# A nanobody against an SMI1/KNR4 family protein

The starting design was a 123-residue nanobody, modelled against a helix and the neighbouring strands and loops of an SMI1/KNR4 family protein from *Sulfoacidibacillus ferrooxidans*. Nothing here was measured: the structures were predicted, and every statement about binding was inferred from them.

Target sequence: MMGGRDDFMEKEQFAKLLGYPSFYQLQNASTYSLLDMDSSYYITPTQQGWVVWCDAEEQMNQTNMVIFSTQREARFYLHALVKELQ

Starting nanobody: QVQLVESGGGLVQAGGSLRLSCAASESPISKYTVGWFRQAPGPEREFVATIFRSDGSTYYRNSVKGRFTISRDNAKNTVYLQMNNMKPEDTAVYYCAALRVRRSRGYLAYVYWGQGTQVTVSS

The two are predicted to dock like this:
């Protein structure tokens, strides 16, 4: 119900949600990353599919991660999304 | 600042069609990249489709390509999701959301959300 904090998830809990034993292993399994000054975007294979996610504290939640069936779709989505940062 | 209200949900038989509307107020919809998301029973809200403010390009999750079409009507300040050839697995609460740049935090976030509209596809 409440925004922001109700959606917030500890990074280790987020990793386990995606099927990885630790956040470090989640990051290392990522096959693509787009780095920003304060936060990075990742594309990571999971049992649910190819997940696009951001490591910003307020972005590690189920609302802001997006799942695709292929890495190519995930890459196109991320590149299109990041154009909005300009 | 932008306020979003979804409408057009309801009950439809498999193979049928439904059009969802995401009406914006307090700000022009054209200022925002708008996405449609859905949540079925379970914890995860999944991406469905996006229309980007910068060039109007569209992007779809693979399972809805060729069946769903997102579009924008700036004169009516509304984004639409046309859903054709619907399947029971499309049953969910559908939300529209507008993307905001969080410059002070260096990321993009969907921060303006509608309240959702229920879509049920019977077999």
């Amino acid at each position: 119900m409440m925004g922001g904090r109700d959606d917030f998830m500890e990074k280790e809990q987020f990793a386990k949600l995606l099927g990885y034993p630790s956040f470090y292993q989640l990051q290392n399994a990522s096959t693509y990353s787009l780095l920003d000054m304060d936060s990075s975007y990742y594309i990571t294979p999971t049992q649910q599919g190819w997940v696009v996610w951001c490591d910003a504290e307020e972005q590690m939640n189920q609302t802001n991660m997006v799942i695709f069936s292929t890495q190519r779709e995930a890459r196109f989505y991320l590149h299109a999304l990041v154009k909005e940062l300009q | 600042q932008v306020q979003l209200v979804e409408s057009g949900g309801g009950l439809v038989q498999a193979g049928g069609s439904l059009r969802l509307s995401c009406a914006a107020s307090e700000s022009p919809i054209s200022k925002y990249t708008v996405g449609w998301f859905r949540q079925a029973p379970g914890p995860e809200r999944e991406f469905v489709a996006t229309i980007f403010r910068s060039d109007g390009s569209t992007y779809y999750r693979n399972s809805v390509k060729g069946r769903f079409t997102i579009s924008r009507d700036n004169a009516k300040n509304t984004v639409y999701l046309q859903m054709n050839n619907m399947k029971p697995e499309d049953t969910a609460v559908y939300y529209c959301a507008a993307l905001r740049v969080r410059r002070s935090r260096g990321y993009l976030a969907y921060v303006y959300w509608g309240q959702g509209t229920q879509v049920t596809v019977s077999s």

Numbering runs sequentially along each chain, without an antibody scheme. The nanobody's CDR2 lay along the target helix spanning E73 to L85, while CDR1 and CDR2 converged on that helix's E84. CDR3 reached from the target's L81 and L85 across to Y41 and E58, and the framework met the target around Q62 to F68. Each trial edited the best design so far, called the parent.

## The CDR3 rim and the long helix

Trial 1, D55N/R102Y/Y107R, was expected to bind about as well as the parent, which was retained. In CDR3, Y107 had packed against the target's A56, E58 and Q59 and hydrogen-bonded to E58. The arginine stayed against A56, formed a salt bridge with E58 and hydrogen-bonded to the target's S39 and D38 backbone, perhaps an even exchange for the ring. Binder positions 55 and 102 contributed little before or after.

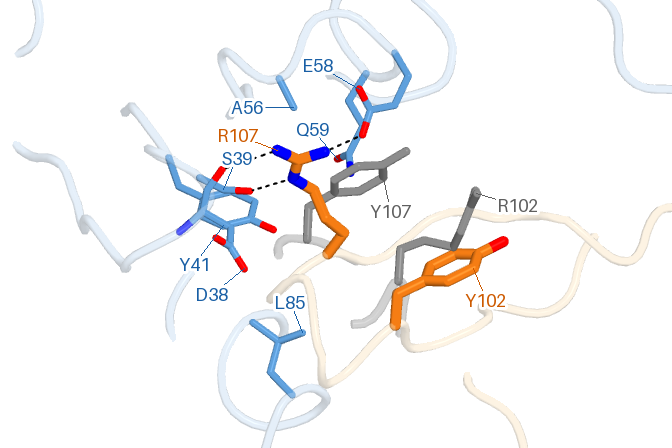
Y107R and R102Y are shown with target D38, S39, A56 and E58, with old side chains gray, new ones orange and target residues blue. These views use one predicted model apiece and draw its polar contacts as dashes; only those that persist from model to model count as bonds in the text.

Trial 2, Y110G, was expected to be a weaker binder and was dropped. This CDR3 tyrosine had only grazed the target's N64 and Y77, yet without it the complex could not be modelled with confidence. Contacts explain little here; the ring may have supported the loop, which glycine would loosen.

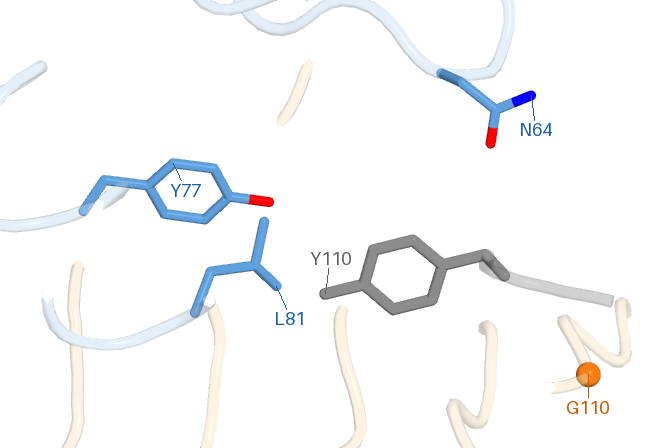
Y110G is overlaid on the parent's pose near target N64, Y77 and L81.

In trial 3, F52Y/Y59L gave a predicted weaker binder with no reliable pose, and was set aside. Both CDR2 rings had rested on the helix: F52 on the target's A80, L81 and E84, and Y59 on F68, E73, F76 and Y77, with a hydrogen bond to the E73 backbone. Adding a hydroxyl to the first or shortening the second could have spoiled that fit.

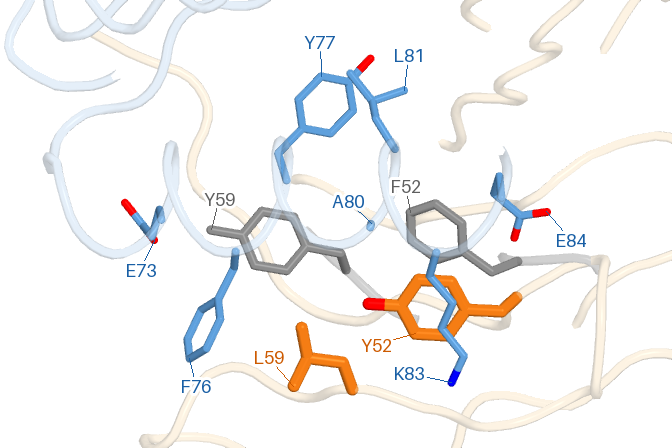
F52Y and Y59L are shown along target E73, F76, Y77, A80, L81 and E84.

Trial 4 combined S54G/R102T, and a weaker binder was expected, so the parent stayed. S54 in CDR2 had hydrogen-bonded to the target's E84, whereas R102 had no lasting partner. The missing hydroxyl is a plausible cause, but the edits were not separated and the variant's placement was uncertain.

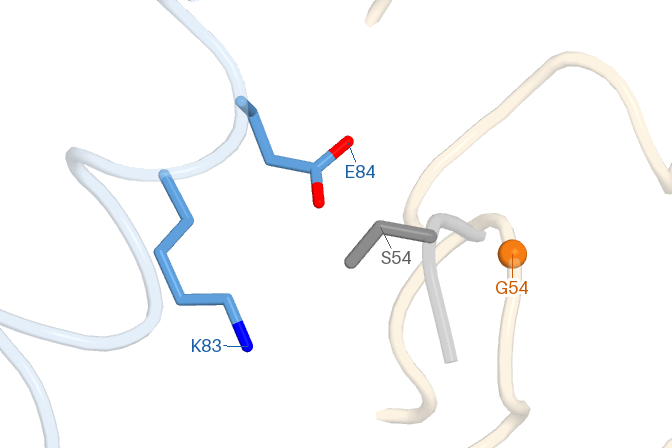
S54G is overlaid on the parent's pose beside target K83 and E84.

R102L/R105A/Y107A, in trial 5, was also expected to be a weaker binder and was discarded. The target's E58 had received a salt bridge from R105 and a hydrogen bond from Y107. Alanines can supply neither, and no dependable pose emerged. Set beside trial 1, this suggested that E58 needs a polar partner, although R102L could have contributed.

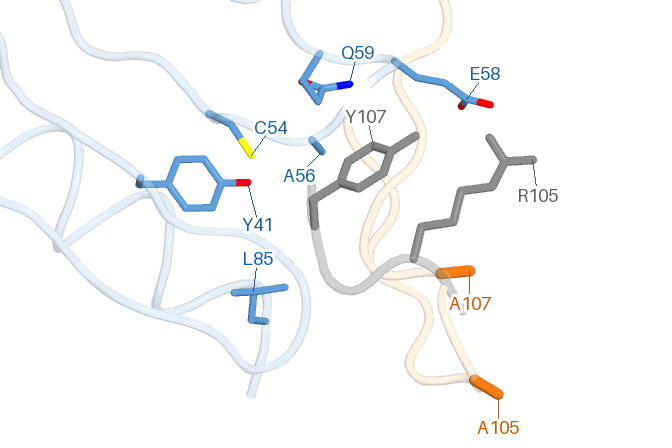
R105A and Y107A are overlaid on the parent's pose near target A56, E58 and Q59.

Trial 6, T33N/G106A, yielded a design predicted to bind more weakly, and it was not kept. T33 in CDR1 had hydrogen-bonded to the target's E84, and G106 in CDR3 had brushed the target's D36 and S39. Asparagine may have put its donor in the wrong place, or alanine may have altered the loop; the unsettled model could not distinguish these.

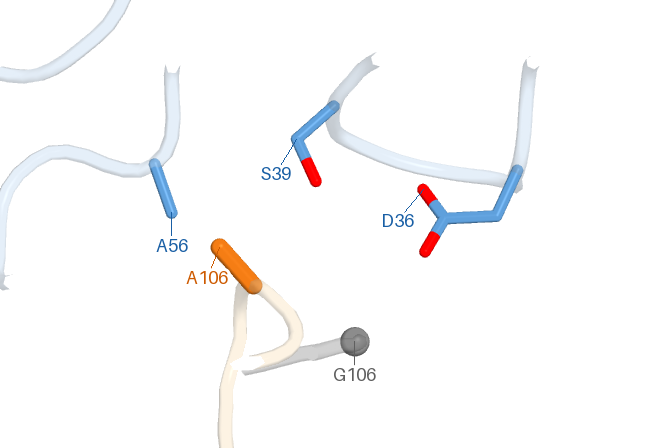
G106A is shown near target D36, S39 and A56.

## The patch around the target's L81 and L85

For trial 7, L108Y/Y110S, the expectation was a weaker binder, and the parent stood. L108 in CDR3 had nestled against the target's L81, E84 and L85, its backbone hydrogen-bonding to Y41. Tyrosine may have been too large there, but the variant, which had no trustworthy pose, also lacked the ring whose removal was unfavorable in trial 2.

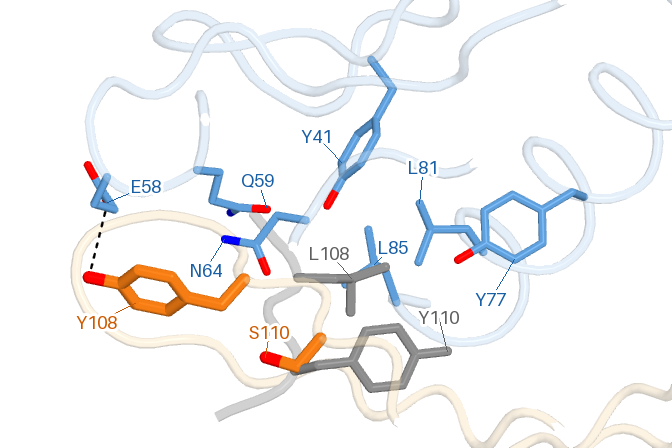
L108Y and Y110S are shown with target Y41, N64, Y77, L81 and L85.

Trial 8 changed that leucine alone, as L108E, and was expected to be a weaker binder. It could not be placed reliably and was dropped. A carboxylate between the target's two leucines and near E84 would probably pay for both burial and charge repulsion.

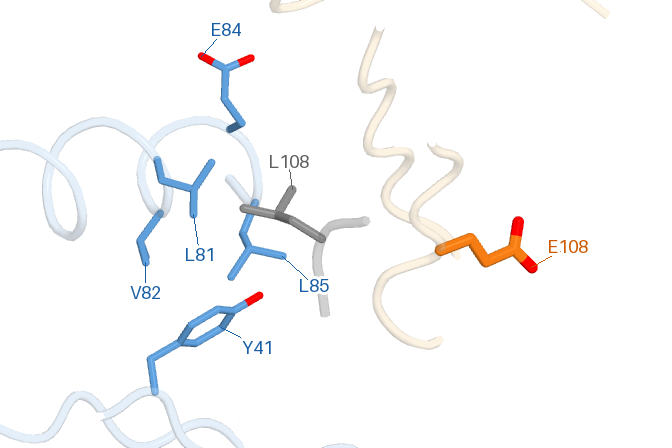
L108E is overlaid on the parent's pose among target Y41, L81, E84 and L85.

## The target's Y77 and the framework face

Trial 9, T50R/S104D, was expected to be a stronger binder and became the parent. T50 in CDR2 had scarcely reached the target's Y77, whereas arginine lay against it and hydrogen-bonded to it. In CDR3, position 104 went from no stable contact to a glancing one with the target's D38. The framework contacts shifted too: F37 and R45 engaged the target's T63, while F47 stopped packing against the target's F68. Neither edit could be credited separately.

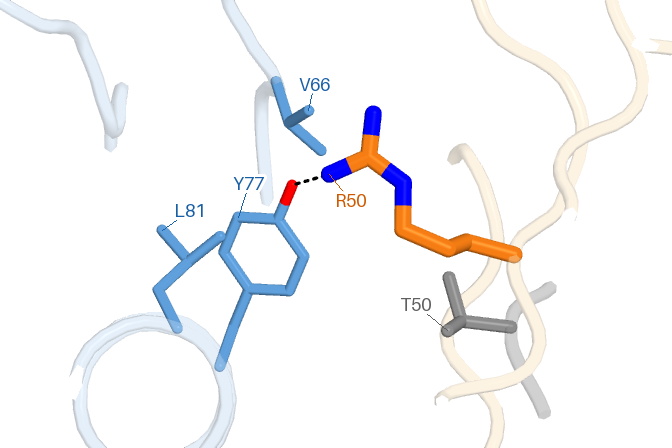
T50R is shown with target V66, Y77 and L81.

With T33S/A109W, trial 10 produced another predicted stronger binder, and both edits were carried forward. Serine preserved the threonine's hydrogen bond to the target's E84, and tryptophan in CDR3, like the alanine before it, only skimmed the target's Q59. These contacts did not explain the gain. Farther away, framework N62 traded a hydrogen bond to the target's S69 for bonds to the Q48 and I67 backbones, suggesting a small change in seating.

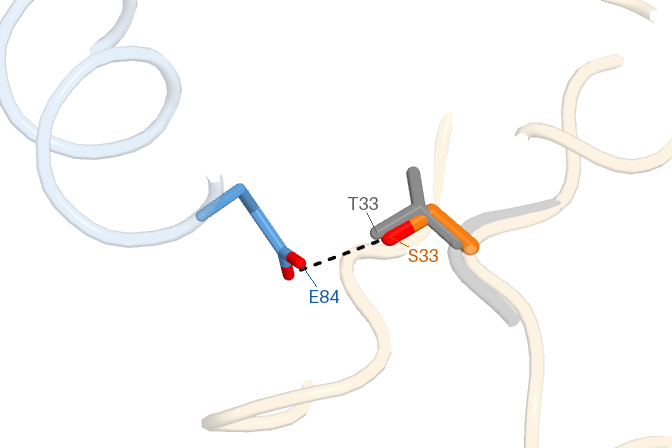
T33S is shown beside target E84.

## The helix end and its surroundings

Trial 11, S54R/G106W, was expected to be a much weaker binder and was rejected. S54 had hydrogen-bonded to the target's E84 through both side chain and backbone, and G106 had lightly touched the target's M37, S39, Y41 and L85. Two small residues became very large ones, which this parent may have been unable to accommodate; no convincing pose was found.

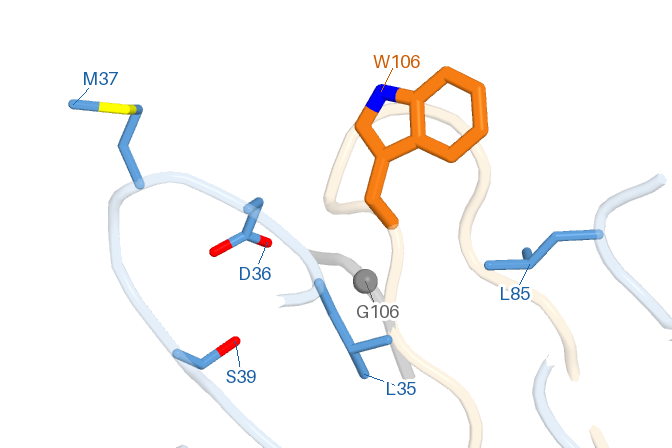
G106W is shown near target D36, M37, S39 and L85.

R50K/L108W, in trial 12, likewise gave a far weaker predicted binder, with its placement unresolved, and was dropped. Lysine kept the charge next to the target's Y77 but lacked arginine's flat guanidinium group. Tryptophan may have overfilled the leucine's place against the target's L81 and L85. Either could have been responsible.

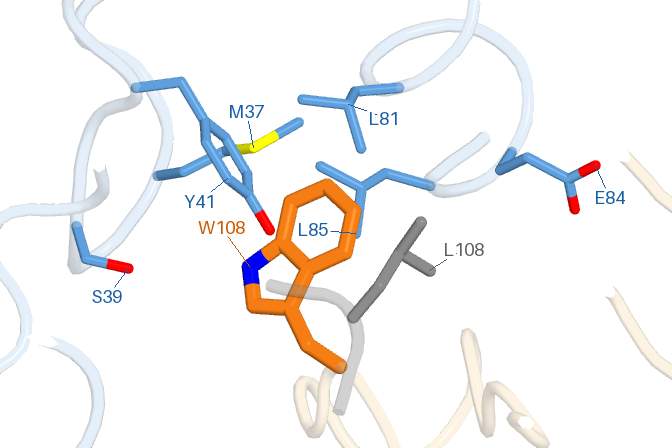
L108W is overlaid on the parent's pose among target Y41, L81, E84 and L85.

Trial 13 was K31S/S54R/G106W, and it too was expected to bind far more weakly than the parent, which remained. K31 in CDR1 had no persistent contact with the target, and replacing it did not restore a credible pose to the pair from trial 11.

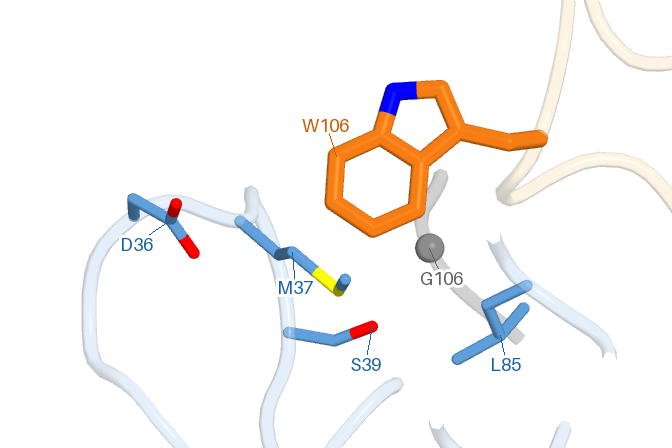
G106W is overlaid on the parent's pose near target D36, M37, S39 and L85.

In trial 14, R50T/S54R was expected to be a much weaker binder and was not adopted. It removed both the arginine lying on the target's Y77 and the serine hydroxyl serving E84. The model was too uncertain to show what either replacement did.

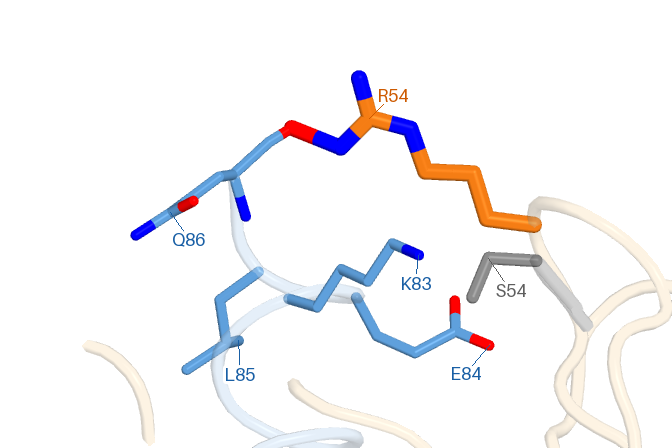
S54R is shown with target K83, E84, L85 and Q86.

A much weaker binder was also expected from K31S/S54R in trial 15, which lacked a secure pose and left the parent in place. Since K31 had made no steady contact, suspicion fell on S54R beside the target's E84, at least in this parent, though it was never tested alone.

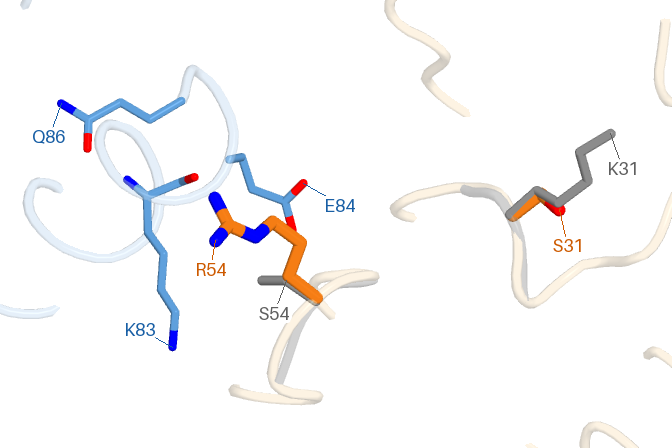
S54R and K31S are overlaid on the parent's pose with target K83, E84 and Q86.

Trial 16, S54R/L99A/G106W, was expected to be a much stronger binder and became the new parent. R54 kept the backbone hydrogen bond to the target's E84, packed against that residue and hydrogen-bonded to the K83 backbone. Where glycine had offered almost no surface, W106 covered the target's V82 and L85, and its backbone bonded to Y41. The binder's R53 also gained a hydrogen bond to the E84 backbone.

Only L99A distinguished this design from trial 11, so it was decisive in that combination. Yet CDR3 position 99 had no steady target contact in either the parent or the variant. The smaller side chain may have let the loops rearrange to seat the two large residues, though its value alone was untested.

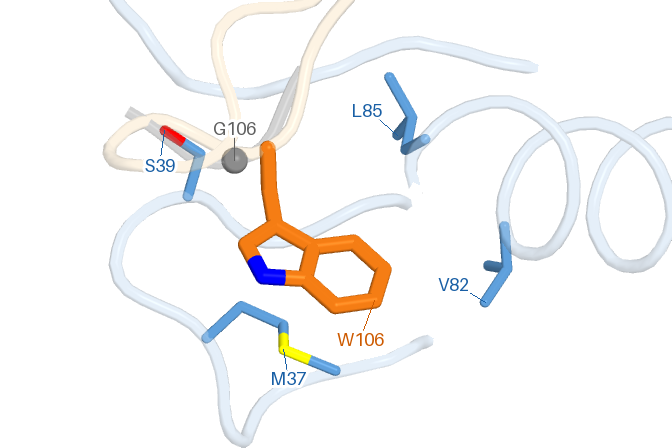
G106W is shown with target M37, S39, V82 and L85.

## Around the target's E58 and Y77

Trial 17, Y107F/L108N, was expected to be a far weaker binder and was discarded. Phenylalanine lacked the hydroxyl that had bonded to the target's E58, and asparagine put a polar amide where leucine had met the target's L81 and L85. Both losses are chemically plausible, but the doubtful pose gave no way to apportion them.

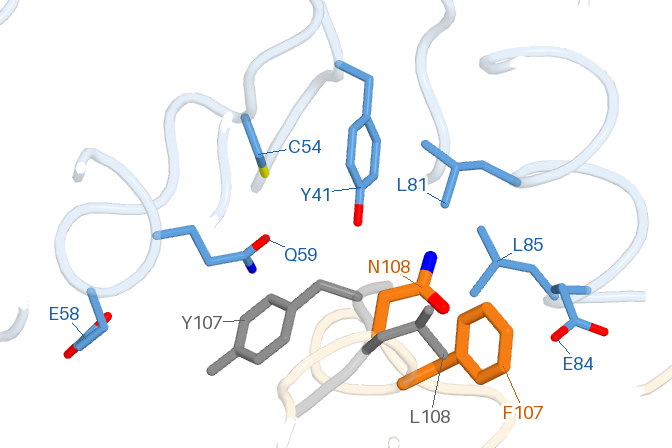
Y107F and L108N are shown with target E58, Q59, L81 and L85.

Trial 18, the reversion R50T, was expected to be a stronger binder and was kept. Threonine gave up the arginine's packing and hydrogen bond with the target's Y77, leaving only a faint touch, and R53 lost its packing against the target's E84. The contacts did not account for the improvement. Arginine was evidently dispensable in this background, a reason not to credit it with the gain in trial 9.

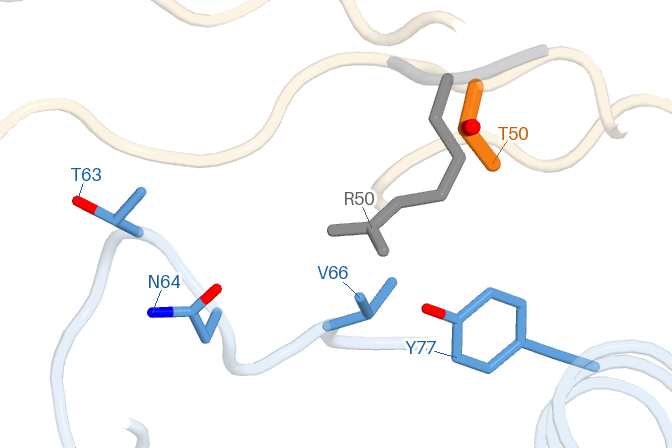
R50T is shown with target T63, N64, V66 and Y77.

## The resulting complex

The best design came from trial 18 and carried T33S/S54R/L99A/S104D/G106W/A109W. It was expected to be a much stronger binder than the start, with a confidently modelled interface.

Final nanobody: QVQLVESGGGLVQAGGSLRLSCAASESPISKYSVGWFRQAPGPEREFVATIFRRDGSTYYRNSVKGRFTISRDNAKNTVYLQMNNMKPEDTAVYYCAAARVRRDRWYLWYVYWGQGTQVTVSS

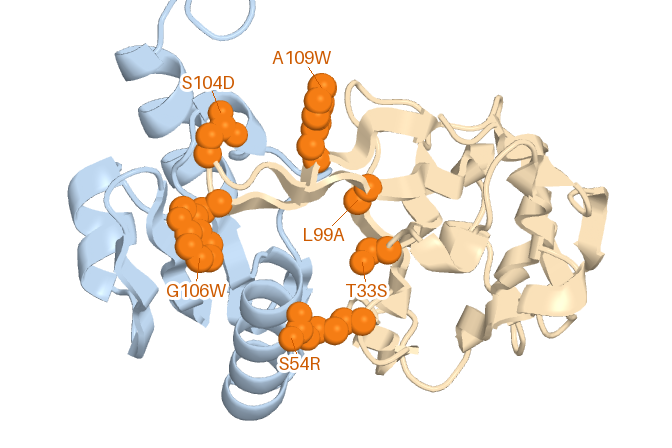
The whole final complex is shown with the target pale blue, the binder pale orange and side chains that differ from the start as orange spheres.

## What this target wants from a binder

The predictions favor polar partners around the target's E84, supplied by a small hydroxyl at binder position 33 and by R53 and R54. The neighbouring nonpolar surface suited hydrophobic side chains: F52 and Y59 along the target's Y77 to L81, L108 on L81 and L85, and W106 on L85. The R54 and W106 pair was favored only when accompanied by the small A99.

At the target's E58, the models favor R105 together with a hydrogen-bond donor at binder position 107, either tyrosine or arginine. The framework completed the interface, with F37, E44, R45, F47 and W113 along the target's N61 to V66, N62 against the target's I67 to S69, and K65 paired with the target's E73.

The predictions argue against an acid at binder position 108, and every other replacement tried there also fared poorly, though always alongside a second edit. They also discourage stripping both partners from E58, removing Y110 despite its slight contact, and restoring arginine at position 50, where threonine was preferred in the final design.